The target, a bacterial PilT protein domain protein: MGAASAGSALAFIDTNIWLYAFSTSQEKLKSQRAKGLIRGTPQIALSTQVVNEVSVNMLRKFQADEQAIRKLIRSLYRKYLIVELNRSILLHASDLRSAYHVSYWDSLIIASALAVGATTLYTEDLQDGLIINSQLTIVNPMKAVIQS

The starting design, a 93-residue minibinder: GSESEEELEEEIAKASKEIKKLYKKAEKVLEKIIKALKKGEEVKDIDEKVSEFDKYFAKGSKLAFKYKLYELYRKQQGVIDEIATVDDILDAQ

In silico complex, binder last:
Amino acid sequence: MGAASAGSALAFIDTNIWLYAFSTSQEKLKSQRAKGLIRGTPQIALSTQVVNEVSVNMLRKFQADEQAIRKLIRSLYRKYLIVELNRSILLHASDLRSAYHVSYWDSLIIASALAVGATTLYTEDLQDGLIINSQLTIVNPMKAVIQS
Amino acid sequence: GSESEEELEEEIAKASKEIKKLYKKAEKVLEKIIKALKKGEEVKDIDEKVSEFDKYFAKGSKLAFKYKLYELYRKQQGVIDEIATVDDILDAQ
Repeated sequence: MGAASAGSALAFIDTNIWLYAFSTSQEKLKSQRAKGLIRGTPQIALSTQVVNEVSVNMLRKFQADEQAIRKLIRSLYRKYLIVELNRSILLHASDLRSAYHVSYWDSLIIASALAVGATTLYTEDLQDGLIINSQLTIVNPMKAVIQS
Repeated sequence: GSESEEELEEEIAKASKEIKKLYKKAEKVLEKIIKALKKGEEVKDIDEKVSEFDKYFAKGSKLAFKYKLYELYRKQQGVIDEIATVDDILDAQ
């Protein structure tokens, strides 16, 4: 059930979480957590960068054919908000690299999430708990659930 | 003060109407797609209609997200499921 809560927060979900959700053979616990996260998050955004990265991995690591890729792209665009990279996002990412000492590609993910008003960025690859511009909280959904 | 609030309420109401109109247009295209499938039309012709569906649907969703009218978007789950079924049928051909 994807019912929106009062305040209706938007979350941005990074590439590795999508790949866990689509995996059937490896990292079963992470796959189940990723699927549960996506199912339980009422409003989700990702960027064209993330779509490209997921697509490349599906082709190379999961041996998906082009029909599967086309279906994936259509599904993502129908179900989620897709942020297209643009000049404003590229310039903001540069500011973020100066302010937060993040990598080039991470800065684009963060800038994209900020641009659409997301309040949470789900990713494995950044510092869990970091708050960007008093708006965006970085959350590693795979780190906090391993105990017990 | 309150005039600015009234203007925003009018803008949201206008956006709500436009979103519903765009989703309705997408639904009408979906009806055409289903008819085309039943007639056995070529995959290329059906794919063109699917692209037209996606144009209206995406425009509606972008506007819904812009104005945070998420309920209007969430109501489209059945339409999303139905167009996904069309994709499955086309892949089987």

The site has two parts. A helical stretch of the target presents the positively charged Lys71, Arg74, Arg78 and Lys79, while nearby strands and a loop offer an uncharged patch of Ser8, Leu10, Gln43 and Leu81. The binder's second and third helices meet the charged stretch with aspartates and bulky side chains, and cover the patch with Phe65 and Tyr70.

All structures and outcomes here are computed predictions, with no lab measurement behind them. Each trial is made on the baseline, meaning the best design so far, and compared with it.

Trial 1 makes I80E in the binder's third helix. Predicted binding strength seems far lower than for the baseline. Binder Ile80 rests against target Lys79, whereas the glutamate variant cannot be placed with confidence. An acid beside a lysine sounds attractive, but much of a lysine is hydrocarbon, and that may be the part this position needs to cover.

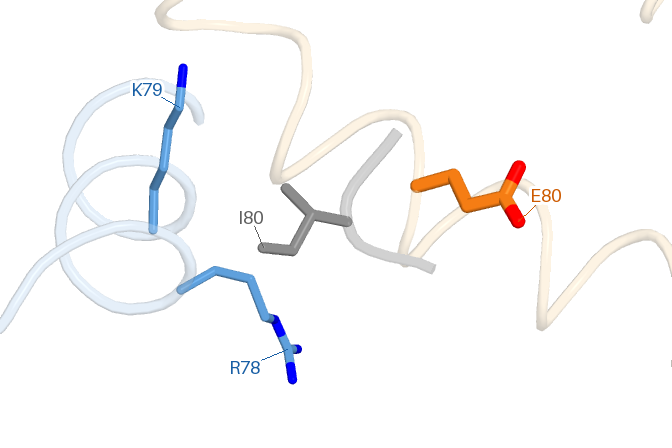
I80E beside target Arg78 and Lys79, with the old side chain in gray, the new one in orange and target residues in blue. Dashes in these pictures mark polar contacts in a single prediction; the text counts only contacts that most of the models share.

Trial 2 makes R74N in the same helix. For binding to the target, it is predicted to be strongly detrimental. The binder's Arg74 only grazes target Pro42, yet with asparagine there is no reliable model of the complex. So faint a contact does not explain the loss.

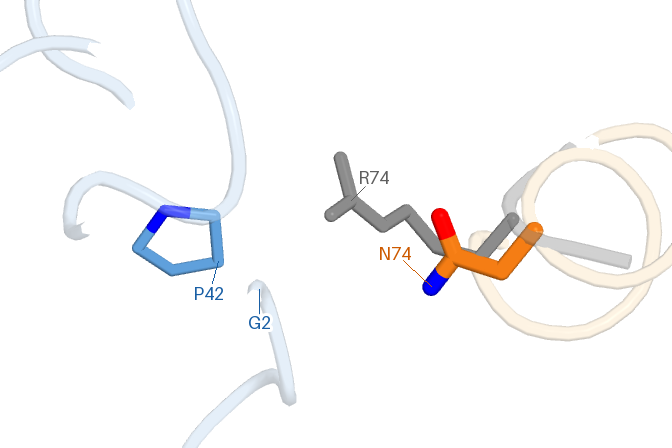
R74N laid onto the baseline's pose, with target Gly2 and Pro42.

Trial 3 is I83E, also in the third helix. Modelled binding afterward is, tentatively, much reduced. Binder Ile83 lies against target Arg78, and the variant finds no convincing placement. As at position 80, nonpolar cover for a long basic side chain seems to be worth more than an opposite charge.

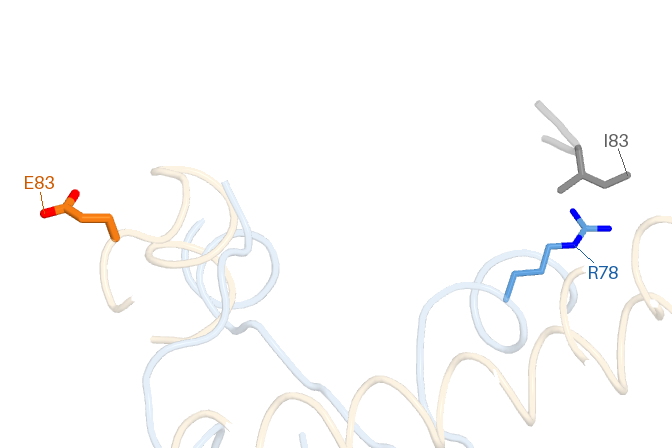
I83E laid onto the baseline's pose, with target Arg78.

Trial 4 moves one residue along. When A84E is applied, predicted binding should strengthen greatly. Binder Ala84 hardly reaches target Arg78, but glutamate forms a salt bridge with it, and both touches and hydrogen-bonds to target Ser75. This acid replaces almost no packing, and its gains apparently outweigh a lost bridge between binder Asp91 and target Lys71. A84E joins the baseline.

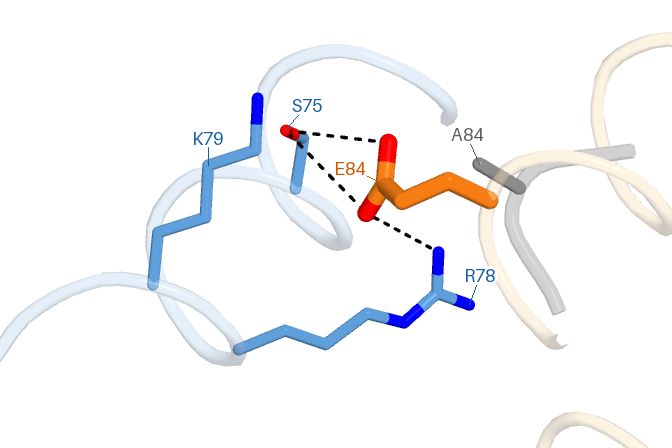
A84E with target Ser75, Arg78 and Lys79.

Trial 5 pairs D47L with F57L in the second helix. Taken together, they appear to strongly disfavor modelled binding. Binder Asp47 bridges to target Arg70 and Arg74, while Leu47 holds no lasting contact. Binder Leu57 still meets target Arg78, as the phenylalanine does, but the binder shifts and its Ser51 loses a hydrogen bond to target Arg74. Either mutation could be responsible, and neither is kept.

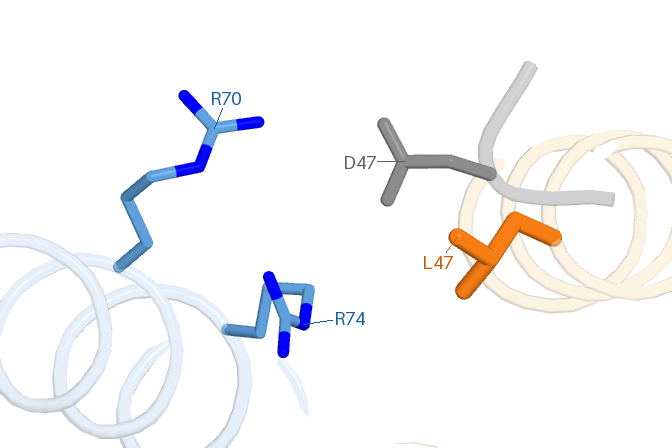
D47L with target Arg70 and Arg74.

Trial 6 combines S51D in the second helix with E84Y in the third. Computed binding strength seems far below the baseline's. The mutations replace the serine that bonds to target Arg74 and the glutamate that engages target Ser75 and Arg78, and no trustworthy pose results. Disturbing both polar attachments is a plausible cause, though their shares cannot be separated.

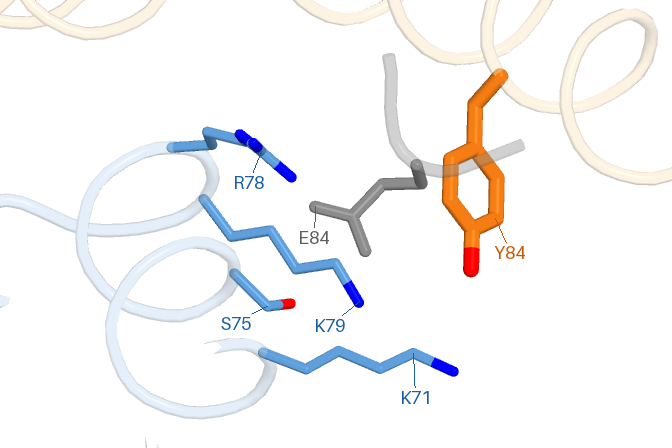
E84Y laid onto the baseline's pose, with target Lys71, Ser75, Arg78 and Lys79.

Trial 7 reverses two charges, with K38E in the first helix and D47R in the second. For predicted binding, the pair is about neutral. Binder position 38 has no stable target contact in either form. Binder Arg47 puts a like charge near target Arg74, which loses its links to binder Ser51 and Asp54 but gains packing from Asp87 and a bridge from Asp91. That exchange may compensate, and it suggests that an acid at 47 is dispensable. The baseline stays.

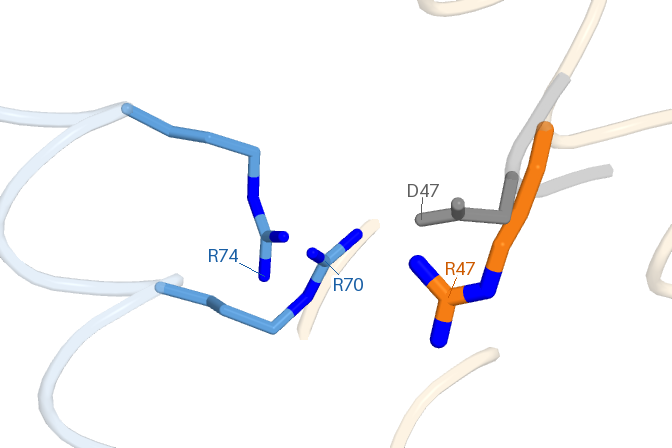
D47R with target Arg70 and Arg74.

Trial 8 makes Y73F in the third helix. Modelled binding afterward is tentatively improved. Removing the hydroxyl costs a hydrogen bond to the backbone of target Lys79, but the ring still leans on that residue, and binder Arg74 gains a hydrogen bond to the backbone of target Gly7. The ring therefore seems to be the useful part. Y73F is carried forward with A84E.

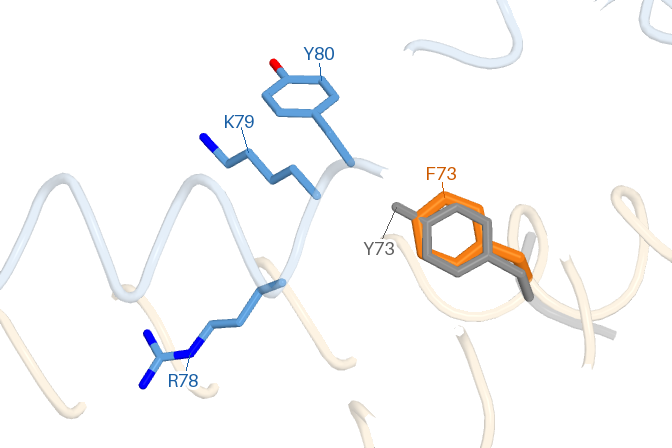
Y73F with target Arg78, Lys79 and Tyr80.

Trial 9 swaps acids in the second and third helices. When D54E and E71D are applied, binding is expected to weaken sharply. Binder position 71 has no regular partner before or after, and Glu54 keeps the bridge to target Arg78. Elsewhere, target Arg74 trades binder Asp47 for Asp91, and binder Ile80 comes off target Lys79. The longer side chain at 54 may nudge the helices out of place, but this trial does not isolate it.

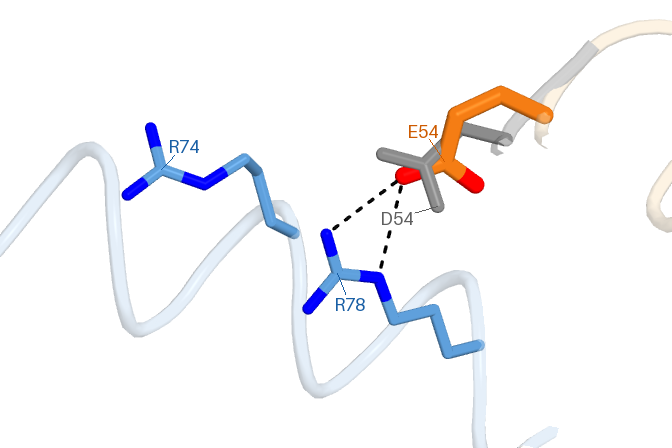
D54E with target Arg74 and Arg78.

Trial 10 pairs F65A in the second helix with I83L in the third. Together they appear to weigh heavily against predicted binding. Binder Phe65 spans target Leu10, Gln43 and Leu81, of which alanine reaches only Leu81, while binder Leu83 stays against target Arg78. Binder Tyr70 and Phe73 pick up contacts around the patch, but binder Arg74 loses its hydrogen bonds and Ile80 its packing. The missing ring is the likelier cause, although I83L may contribute.

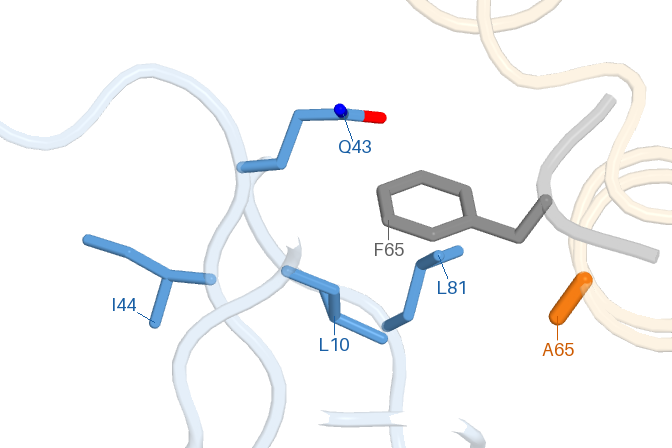
F65A with target Leu10, Gln43, Ile44 and Leu81.

Trial 11 makes D54R. Predicted binding strength seems much lower than for the baseline. Binder Asp54 pairs with target Arg78, and the arginine variant has no dependable pose. The likely reason is that attraction becomes repulsion in an already positive region.

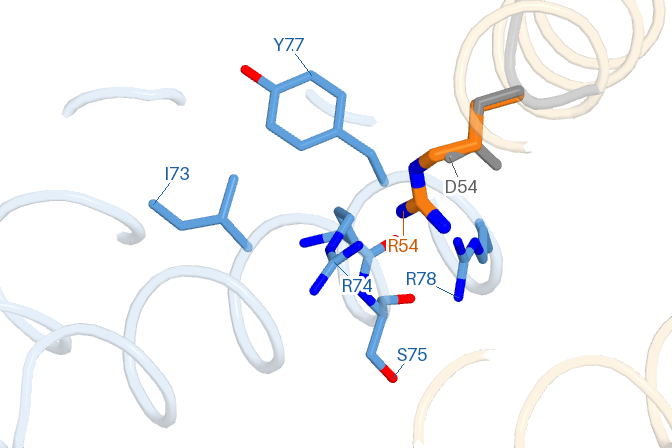
D54R laid onto the baseline's pose, with target residues including Arg74, Tyr77 and Arg78.

Trial 12 makes S4E in the first helix. For binding to the target, it is computed to be essentially neutral. Neither serine nor glutamate keeps any contact with the target, so extra negative charge seems to do little without a partner. It is not kept.

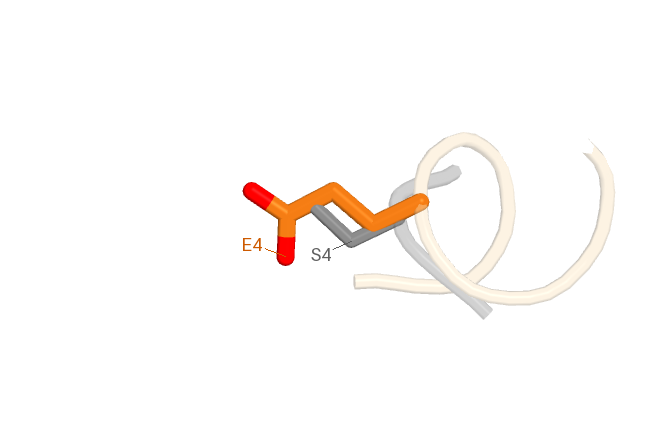
S4E, with no target residue close enough to draw.

Trial 13 combines Y70F and E84D in the third helix. Modelled binding afterward is tentatively reduced. Binder Phe70 retains the tyrosine's packing against target Ser8 and Gln43. Binder Asp84 bridges to target Arg78 and now Lys79, but no longer engages Ser75. Glutamate's extra reach may matter more than another salt bridge, though an effect of Y70F cannot be excluded.

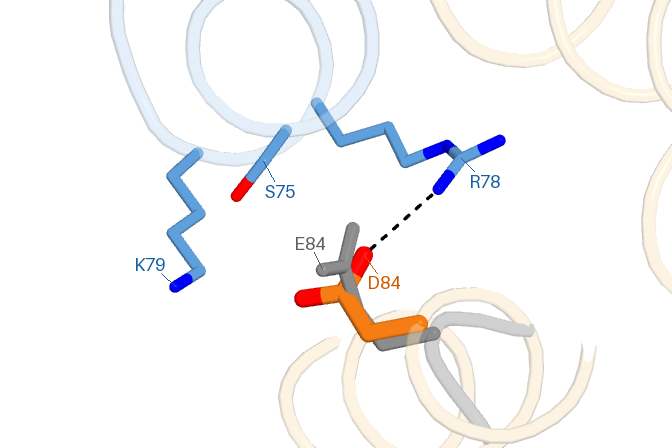
E84D with target Ser75, Arg78 and Lys79.

Trial 14 alters the second and third helices. When K62N and Y70Q are applied, predicted binding should weaken greatly. Binder Lys62 brushes the target's Glu84, a contact asparagine gives up. Binder Gln70 only skims target Gln43, where the ring covers both it and Ser8. Binder Phe65 also leaves target Leu10, and binder Asp91 leaves target Gln67. Thinner cover of the uncharged patch could explain the drop, but position 62 may matter too.

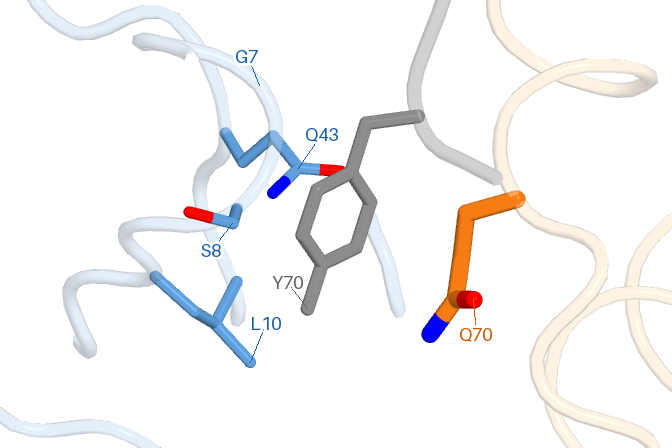
Y70Q with target Gly7, Ser8, Leu10 and Gln43.

Trial 15 makes F57W in the second helix. Taken on its own, it appears to disfavor modelled binding. Tryptophan still lies against target Arg78 and adds a hydrogen bond to its backbone, and binder Glu84 gains contact with target Lys79. However, binder Phe65 loses target Leu10. The larger ring may gain locally at the expense of fit farther along the helix.

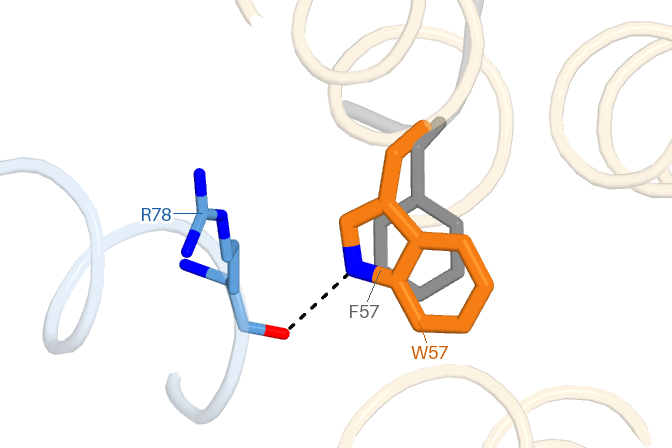
F57W with target Arg78.

Trial 16 makes K62H. Computed binding strength seems far lower than for the baseline. Binder Lys62 makes only glancing contact with target Glu84, yet the histidine variant cannot be positioned reliably. A long, positive side chain may be useful near that acid, but the contacts alone do not account for so large an effect.

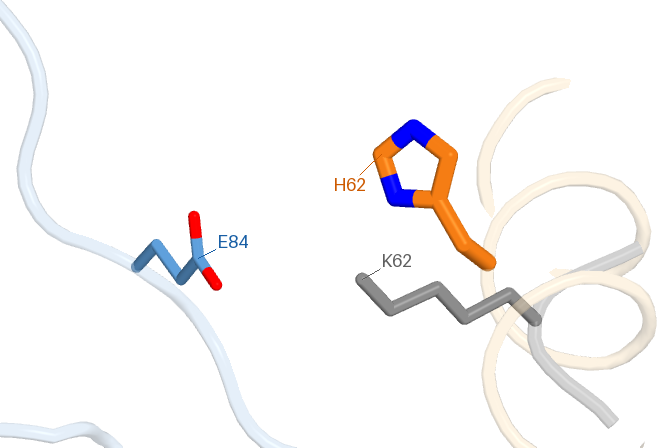
K62H with target Glu84.

Trial 17 pairs D47W with A58I in the second helix. For binding to the target, the pair is predicted to be beneficial. Binder Trp47 packs against target Arg74 in place of a salt bridge, and binder Ile58 reaches target Tyr77, where alanine has no steady contact. Binder Asp91 gains a bridge to target Arg74 and a backbone hydrogen bond with target Gln67, while binder Glu84 settles against target Lys79. Added nonpolar contact plausibly helps, though neither mutation can be credited alone. Both are kept.

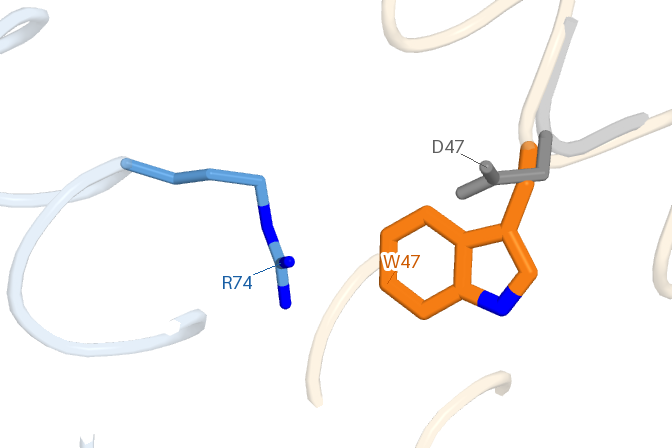
D47W with target Arg74.

The best design overall carries D47W, A58I, Y73F and A84E. It is predicted to bind far better than the start, with a confidently modelled interface.

Its sequence: GSESEEELEEEIAKASKEIKKLYKKAEKVLEKIIKALKKGEEVKDIWEKVSEFDKYFIKGSKLAFKYKLYELFRKQQGVIDEIETVDDILDAQ

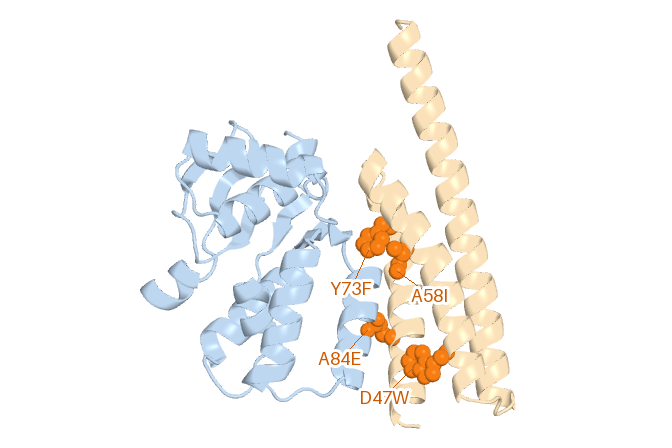
The whole final complex, with the target in pale blue, the binder in pale orange and side chains that differ from the start as orange spheres.

For this target, the predictions favor a binder that meets the basic stretch with both acids and nonpolar cover. Target Arg78 is the hub, paired with binder Asp54, Glu84 and Asp87 and flanked by Phe57 and Ile83. Glutamate suits position 84, probably because it also reaches target Ser75, and binder Asp88 and Asp91 extend the pairing to target Lys71 and Arg74. Binder Phe73 and Ile80 cover target Lys79, while Trp47 and Ile58, favored as a pair, cover target Arg74 and Tyr77. Around the uncharged patch, the models favor keeping the binder's rings at 65 and 70 and its Arg74, which hydrogen-bonds to target Gln43. They also favor binder Lys62, which bridges to target Glu84 in the final complex.

The predictions argue against acids at binder positions 80 and 83, a positive charge at 54, tryptophan at 57, histidine at 62 and asparagine at 74. Less certainly, because these mutations come in pairs, they discourage removing the rings at 57, 65 and 70 or changing the length of the acids at 54 and 84.